The binder, a nanobody, covered a patch of helices and adjoining loop on a carrier domain-containing protein from Burkholderiales, where aliphatic side chains lay alongside serines and acidic residues. All structures and outcomes described here were computed, and none was measured in an experiment.

Target sequence: MQISERLINVFSAVTQRDVTLDALRDKNLIETLGLNSVDALEVLIRVEGEFGIQIDDEDLSIDLVSSVDTLEQYIRNRLPAATA

Starting nanobody: QVQLVETGGGLVQPGGSLRLSCTASGFSIHRHPMYWVRQAPGKGLEWLSEIVVTWDSISYADSVKGRFTISRDNAKNTLYLQMNSLQPDDTAVYFCAKGSMSGGRDPGLFDYWGQGTQVTVSS

Backbone model:
Amino acid sequence: MQISERLINVFSAVTQRDVTLDALRDKNLIETLGLNSVDALEVLIRVEGEFGIQIDDEDLSIDLVSSVDTLEQYIRNRLPAATA
Amino acid sequence: QVQLVETGGGLVQPGGSLRLSCTASGFSIHRHPMYWVRQAPGKGLEWLSEIVVTWDSISYADSVKGRFTISRDNAKNTLYLQMNSLQPDDTAVYFCAKGSMSGGRDPGLFDYWGQGTQVTVSS
């Protein structure tokens, strides 16, 4: 499953709605999904669990949670080169 | 083991000030919504303040807005509640609490609570 499809599952879990990538591409996630401050944090914390990565405290930012493309790129850069 | 410890309560005259501290262990306050709540004698729990330390998102109940200020020291994993212009109806046991991600501001849904610290405002 692609990173973007797994991200859609995270967004759906946080918002309790079915969401599609087409509805979110090139849009501000916070505005489009109506995320409050706690929801936005939950997205990033669930991303850590879903992908098995650690988001450093300094990288936890509104900008990171505002764009599917930004978040996908961050995840891709943080995935292990090999899973042992 | 998750633990929250409140300190700084006491007796103060009307118009006075107190600063409460809440030191957390077993989790990082930077990664969880945190709350201040109080319970006056014979009353239910009253939500006072929420902080999402991650983005410095702070909210206050109308009853304390302008008089109470929440702050934090991430290095000490500690929240503070500065309480000014205290009045007798601020008398209560004050708690800090760790919220759940999906629980919102409902105190019944907070994960962990401190033991509380008594604040008494009396002449």

Residues were numbered sequentially along each chain, not by an antibody scheme. Initially, CDR1 reached target Val38, Glu48, Ile55 and Asp57, CDR2 lay around target Ser37, Leu41 and Leu60 to Ile62, and CDR3 met target Leu41, Glu42 and Ile45. Each trial mutated the best nanobody so far, called the template, and was compared with it.

Trial 1 combined Trp55→Phe + Met101→Tyr. In CDR2, Trp55 had contacted target Ser37, Ala40, Leu41, Ser61 and Ile62, while Met101 in CDR3 had rested on target Leu41, Glu42 and Ile45. The pair was predicted to improve binding and was carried forward. Phe55 lost a hydrogen bond to the target's Ser37 backbone but reached Leu44, and Tyr101 added target Val38. Either gain in nonpolar contact could have helped.

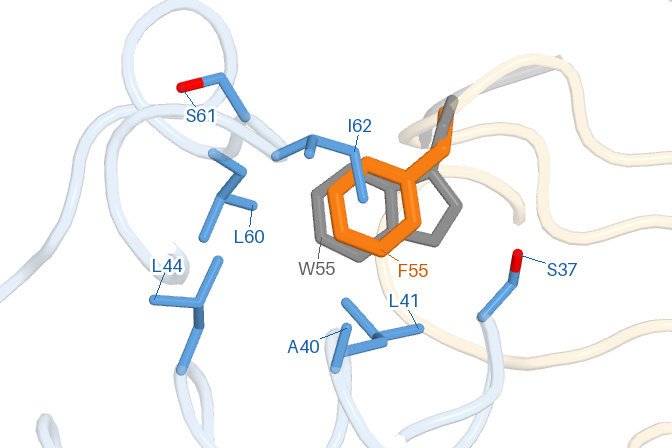
Trp55→Phe near target Ser37, Leu41, Leu44 and Ile62, with the old side chain gray, the new one orange and target residues blue. Here and below, any dashes link polar atoms that lie close in one sampled model; a bond that most other predictions lack is treated as absent in the text.

Trial 2 introduced Arg31→Leu + Tyr35→Ile in CDR1. Arg31 had formed salt bridges with target Glu48 and Asp57, hydrogen-bonded to the Ile55 backbone and touched Leu60, whereas Tyr35 had only grazed target Val38. The mutations were predicted to impair binding severely. No reliable complex was obtained. Leucine's inability to make those polar contacts was a plausible cause, although the two changes were not separated.

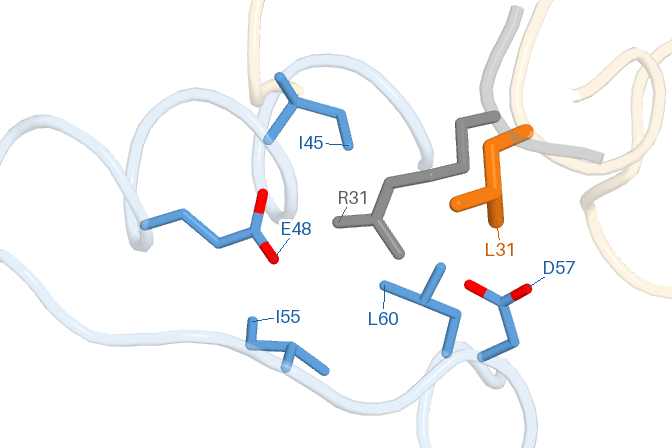
Arg31→Leu, overlaid on the template's pose, near target Glu48, Ile55 and Asp57.

In trial 3, His30→Leu replaced a CDR1 residue that had lain against target Asp57 and hydrogen-bonded to its backbone. This was predicted to improve binding, and Leu30 entered the template. Leucine stayed against Asp57 without the hydrogen bond, and binder Thr54 lost contact with target Leu41, so the contacts did not explain the gain.

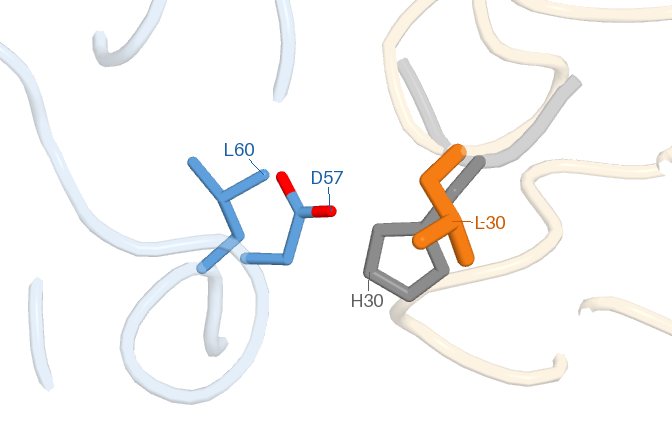
His30→Leu beside target Asp57 and Leu60.

Trial 4, Leu30→Asn, exchanged the leucine resting on target Asp57. The prediction was impaired binding. Asparagine merely brushed target Asp57 and Leu60, suggesting that this small polar side chain covered the spot less well.

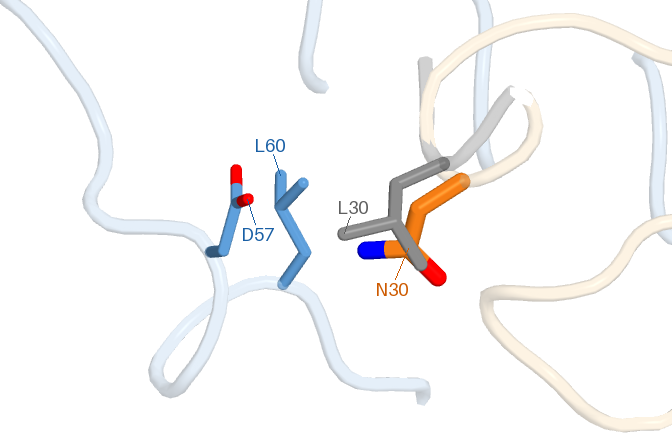
Leu30→Asn with target Asp57 and Leu60.

Trial 5 paired Glu50→Arg + Gly104→Pro, in CDR2 and CDR3, at positions in faint contact with target Val38 and Gln16, respectively. Together they were predicted to impair binding. Arg50 and binder Pro107 now met target Val38, and Pro104 met target Ala13, Val14 and Gln16, but binder Tyr101 lost target Ile45. CDR3 may have traded a useful contact for less valuable peripheral ones.

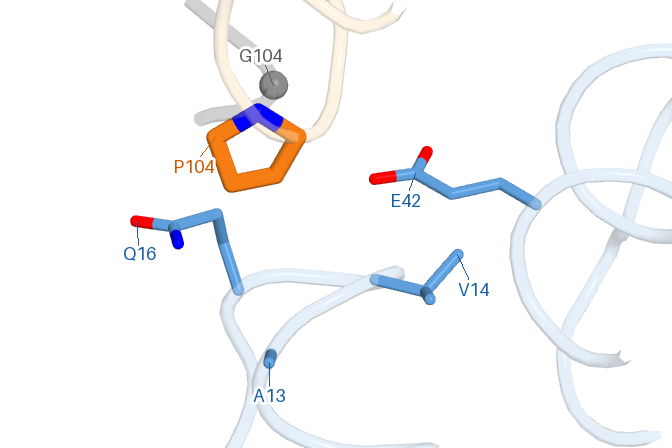
Gly104→Pro near target Ala13, Val14 and Gln16.

Leu30→Arg + Ser102→Val made up trial 6. Leu30 had leaned on target Asp57, and Ser102 in CDR3 had skimmed target Glu42. Binding was predicted to be impaired. Arg30 contacted Asp57 and hydrogen-bonded to its backbone, while Val102 had no stable partner. As with histidine, that bond brought no evident advantage, though either mutation could have caused the decline.

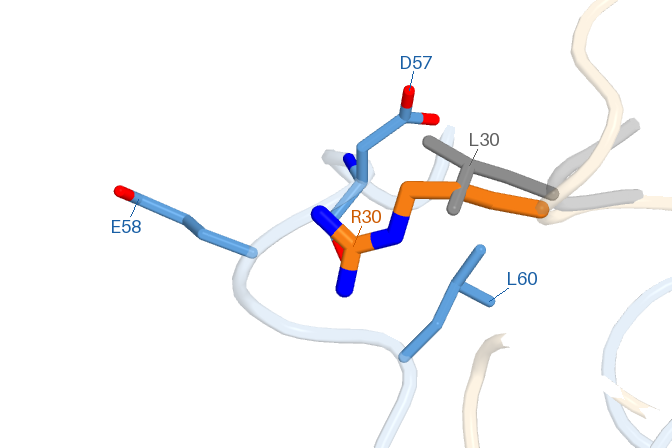
Leu30→Arg beside target Asp57, Glu58 and Leu60.

Trial 7 tested Arg31→Met alone. In this template, the arginine had touched target Ile45 and Leu60 besides bonding to Glu48, Asp57 and the Ile55 backbone. The mutation was predicted to impair binding greatly. The nanobody could not be placed with confidence, probably because methionine, though long and flexible, lacked arginine's charge and hydrogen-bond donors.

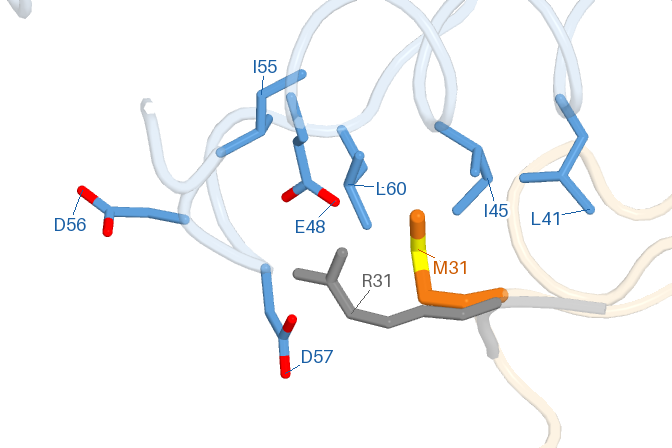
Arg31→Met among target Ile45, Glu48, Ile55 and Asp57.

In trial 8, Arg31→Lys + Gly103→Asn altered the arginine bridging target Glu48 and Asp57 and a CDR3 glycine whose backbone had hydrogen-bonded to target Gln16. The combination was predicted to impair binding. Lys31 kept target Ile45, Leu60 and the Glu48 salt bridge but lost Asp57 and Ile55, and Asn103 only grazed target Ala13 and Gln16. A single amine apparently could not span the partners of the broader guanidinium group, although the lost Gln16 bond may also have mattered.

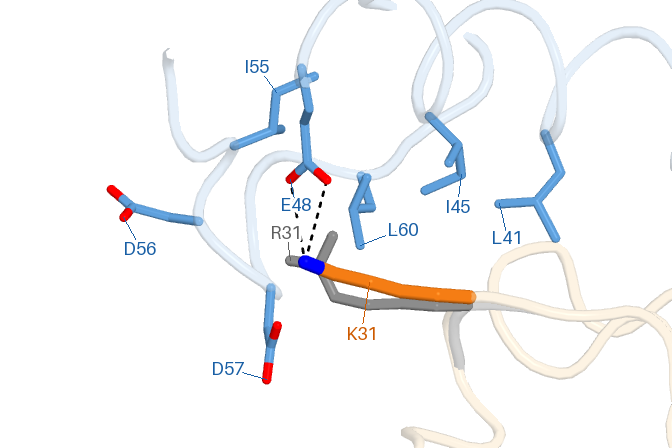
Arg31→Lys with target Glu48, Ile55, Asp57 and Leu60.

Trial 9 introduced His32→Tyr + Thr54→Ala. His32 in CDR1 had scarcely reached target Leu41, and Thr54 in CDR2 had contacted target Leu60 and hydrogen-bonded to its backbone. Binding was predicted to improve, and both mutations were retained. Tyr32 remained marginal to the interface, and Ala54 stayed on Leu60 without the hydrogen bond. The contacts offered no clear explanation.

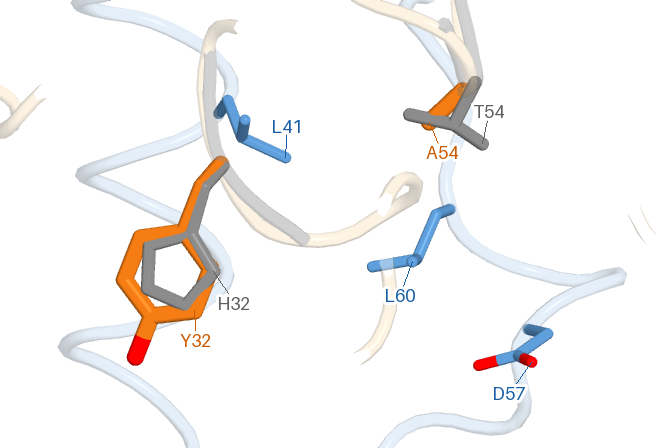
His32→Tyr + Thr54→Ala near target Leu41, Asp57 and Leu60.

Trial 10, Glu50→Leu + Ala54→Leu, changed CDR2 residues that had brushed target Val38 and rested on target Leu60, respectively. A large impairment of binding was predicted. Both leucines kept those contacts, but binder Phe55 lost target Leu44 and Leu60. Bulk at position 54 may have displaced its neighbor, though a cost from removing Glu50 could not be excluded.

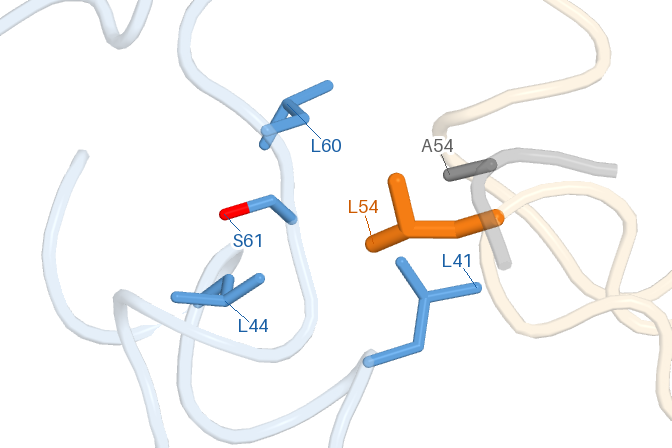
Ala54→Leu beside target Leu41, Leu44 and Leu60.

Trial 11 combined Tyr32→Phe + Phe55→His. Tyr32 had grazed target Leu41, while Phe55 had sat among target Ser37, Ala40, Leu41, Leu44, Leu60, Ser61 and Ile62. These mutations were predicted to impair binding strongly. Phe32 stayed peripheral, and His55 hydrogen-bonded to target Ser37 and the Leu60 backbone but no longer reached Leu44. The new bonds probably did not repay placing a polar ring in a largely hydrophobic pocket.

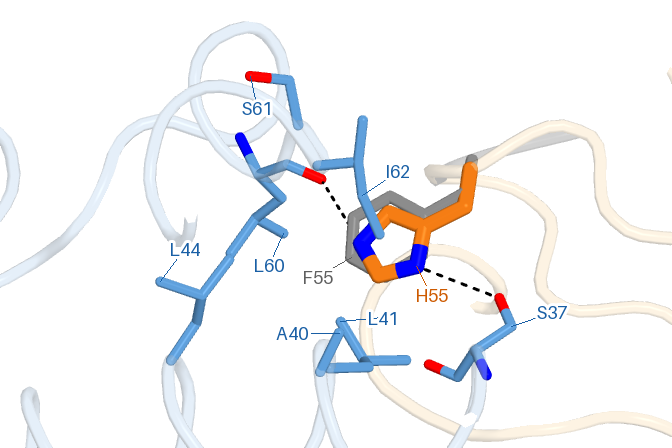
Phe55→His among target Ser37, Leu41, Leu44 and Leu60.

In trial 12, the mutations were Pro33→Met + Val52→Leu. Pro33 in CDR1 had contacted target Val38, and Val52 in CDR2 had contacted target Ser37, Val38 and Leu41. Predicted binding was severely impaired. No dependable pose emerged, perhaps because one or both larger side chains crowded the target helix.

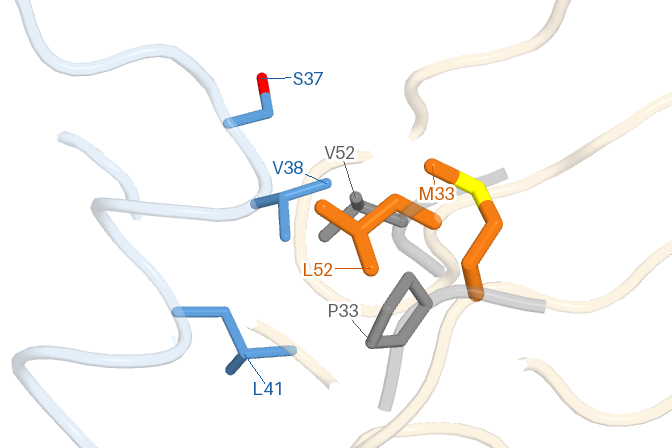
Pro33→Met + Val52→Leu near target Ser37, Val38 and Leu41.

Trial 13 applied Arg31→Met + Tyr101→Arg to the partner of target Glu48 and Asp57 and to the ring covering target Val38, Leu41, Glu42 and Ile45. The pair was predicted to impair binding greatly. Met31 retained only target Ile45 and Leu60, and Arg101 lost Val38. Given trial 7, the loss of Arg31 could have sufficed, leaving the effect of Arg101 uncertain.

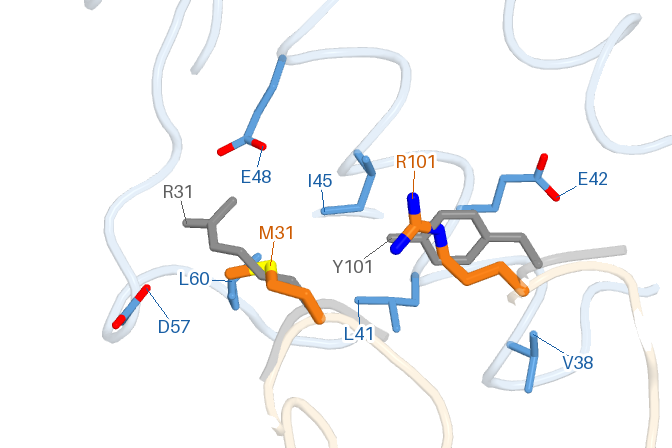
Arg31→Met + Tyr101→Arg with target Val38, Glu42, Glu48 and Asp57.

Trial 14, Tyr32→Phe + Phe55→Leu, returned to the tyrosine skimming target Leu41 and the ring in the pocket lined by target Leu41, Leu44 and Ile62. Binding was predicted to be essentially unchanged, and the template was kept. Phe32 again made little contact, while Leu55 held most of the pocket but not Leu44 or Leu60. Because trial 11 shared Phe32, the comparison favored leucine over histidine at position 55, probably for its nonpolar character.

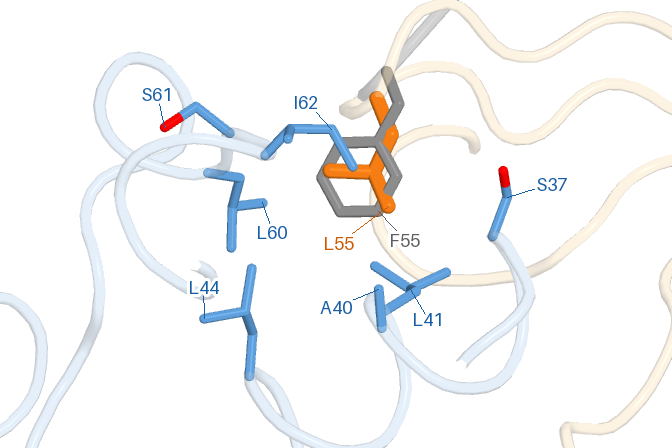
Phe55→Leu among target Ala40, Leu41, Leu44 and Ile62.

Trial 15 paired Arg31→Gln + Ser100→Asp. Arg31 had bridged target Glu48 and Asp57, and Ser100 in CDR3 had lightly touched target Val38. The changes were predicted to impair binding sharply. The complex could not be modelled reliably. Removing a positive charge and adding a negative one probably suited this acidic surface poorly.

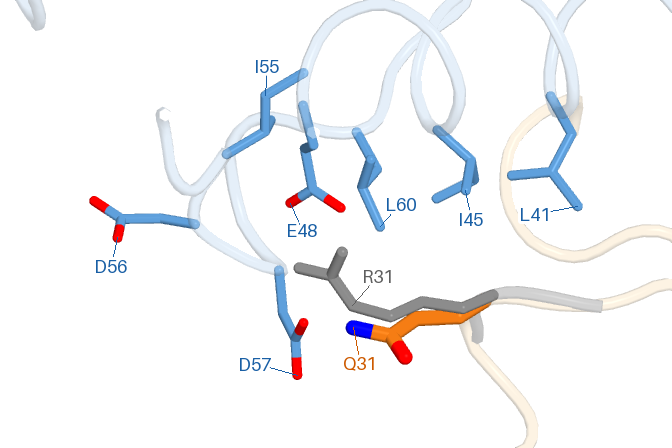
Arg31→Gln, overlaid on the template's pose, near target Glu48, Ile55 and Asp57.

In trial 16, Arg31→Tyr alone replaced the side chain engaging target Ile45, Glu48, Ile55, Asp57 and Leu60. It was predicted to impair binding severely. Tyrosine kept Ile45 and Leu60 and hydrogen-bonded to Asp57, which apparently could not compensate for the lost salt bridges and Ile55 backbone bond.

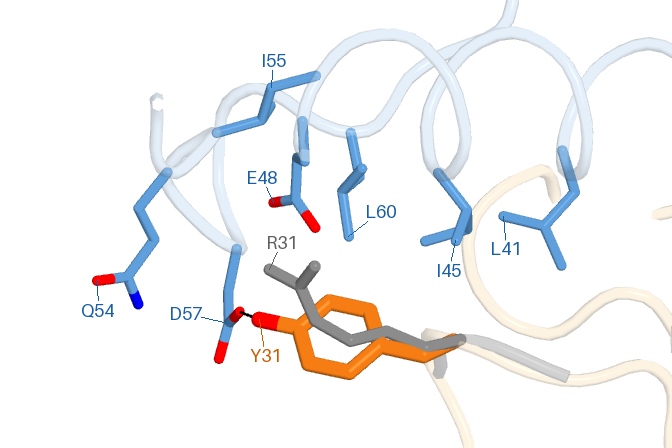
Arg31→Tyr beside target Ile45, Glu48, Asp57 and Leu60.

The best design overall was the template from trial 9, carrying His30→Leu + His32→Tyr + Thr54→Ala + Trp55→Phe + Met101→Tyr. These mutations were together predicted to improve binding greatly over the start, with moderate confidence in the modelled interface.

Final nanobody: QVQLVETGGGLVQPGGSLRLSCTASGFSILRYPMYWVRQAPGKGLEWLSEIVVAFDSISYADSVKGRFTISRDNAKNTLYLQMNSLQPDDTAVYFCAKGSYSGGRDPGLFDYWGQGTQVTVSS

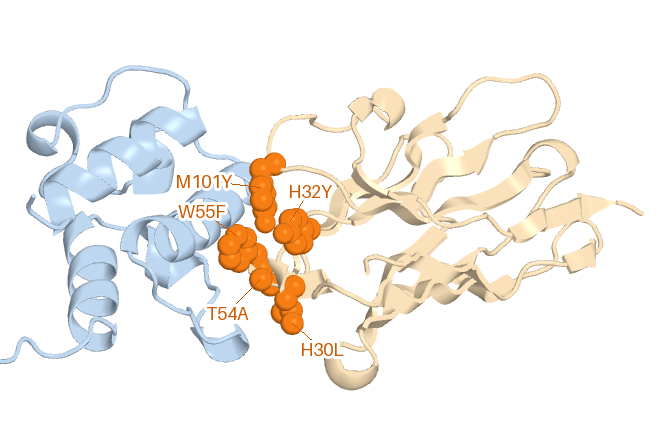
The final complex, with the target pale blue, the binder pale orange and side chains differing from the start as orange spheres.

Above all, the predictions favored arginine at binder position 31, joining target Glu48, Asp57 and the Ile55 backbone. They also favored a hydrophobic residue at binder position 55, phenylalanine or comparably leucine, in the pocket around target Leu41 and Ile62. The preferred binder placed Leu30 on target Asp57, Tyr101 across the target helix from Val38 to Ile45, and Ser57 in a hydrogen bond with target Ser37. Its Pro33, Val52 and Ala54 were compact, although these positions, like 101, were varied only in pairs. The predictions argued against replacing Arg31, putting histidine in the hydrophobic pocket and, more tentatively, enlarging the compact residues or gaining peripheral contacts at the expense of central ones.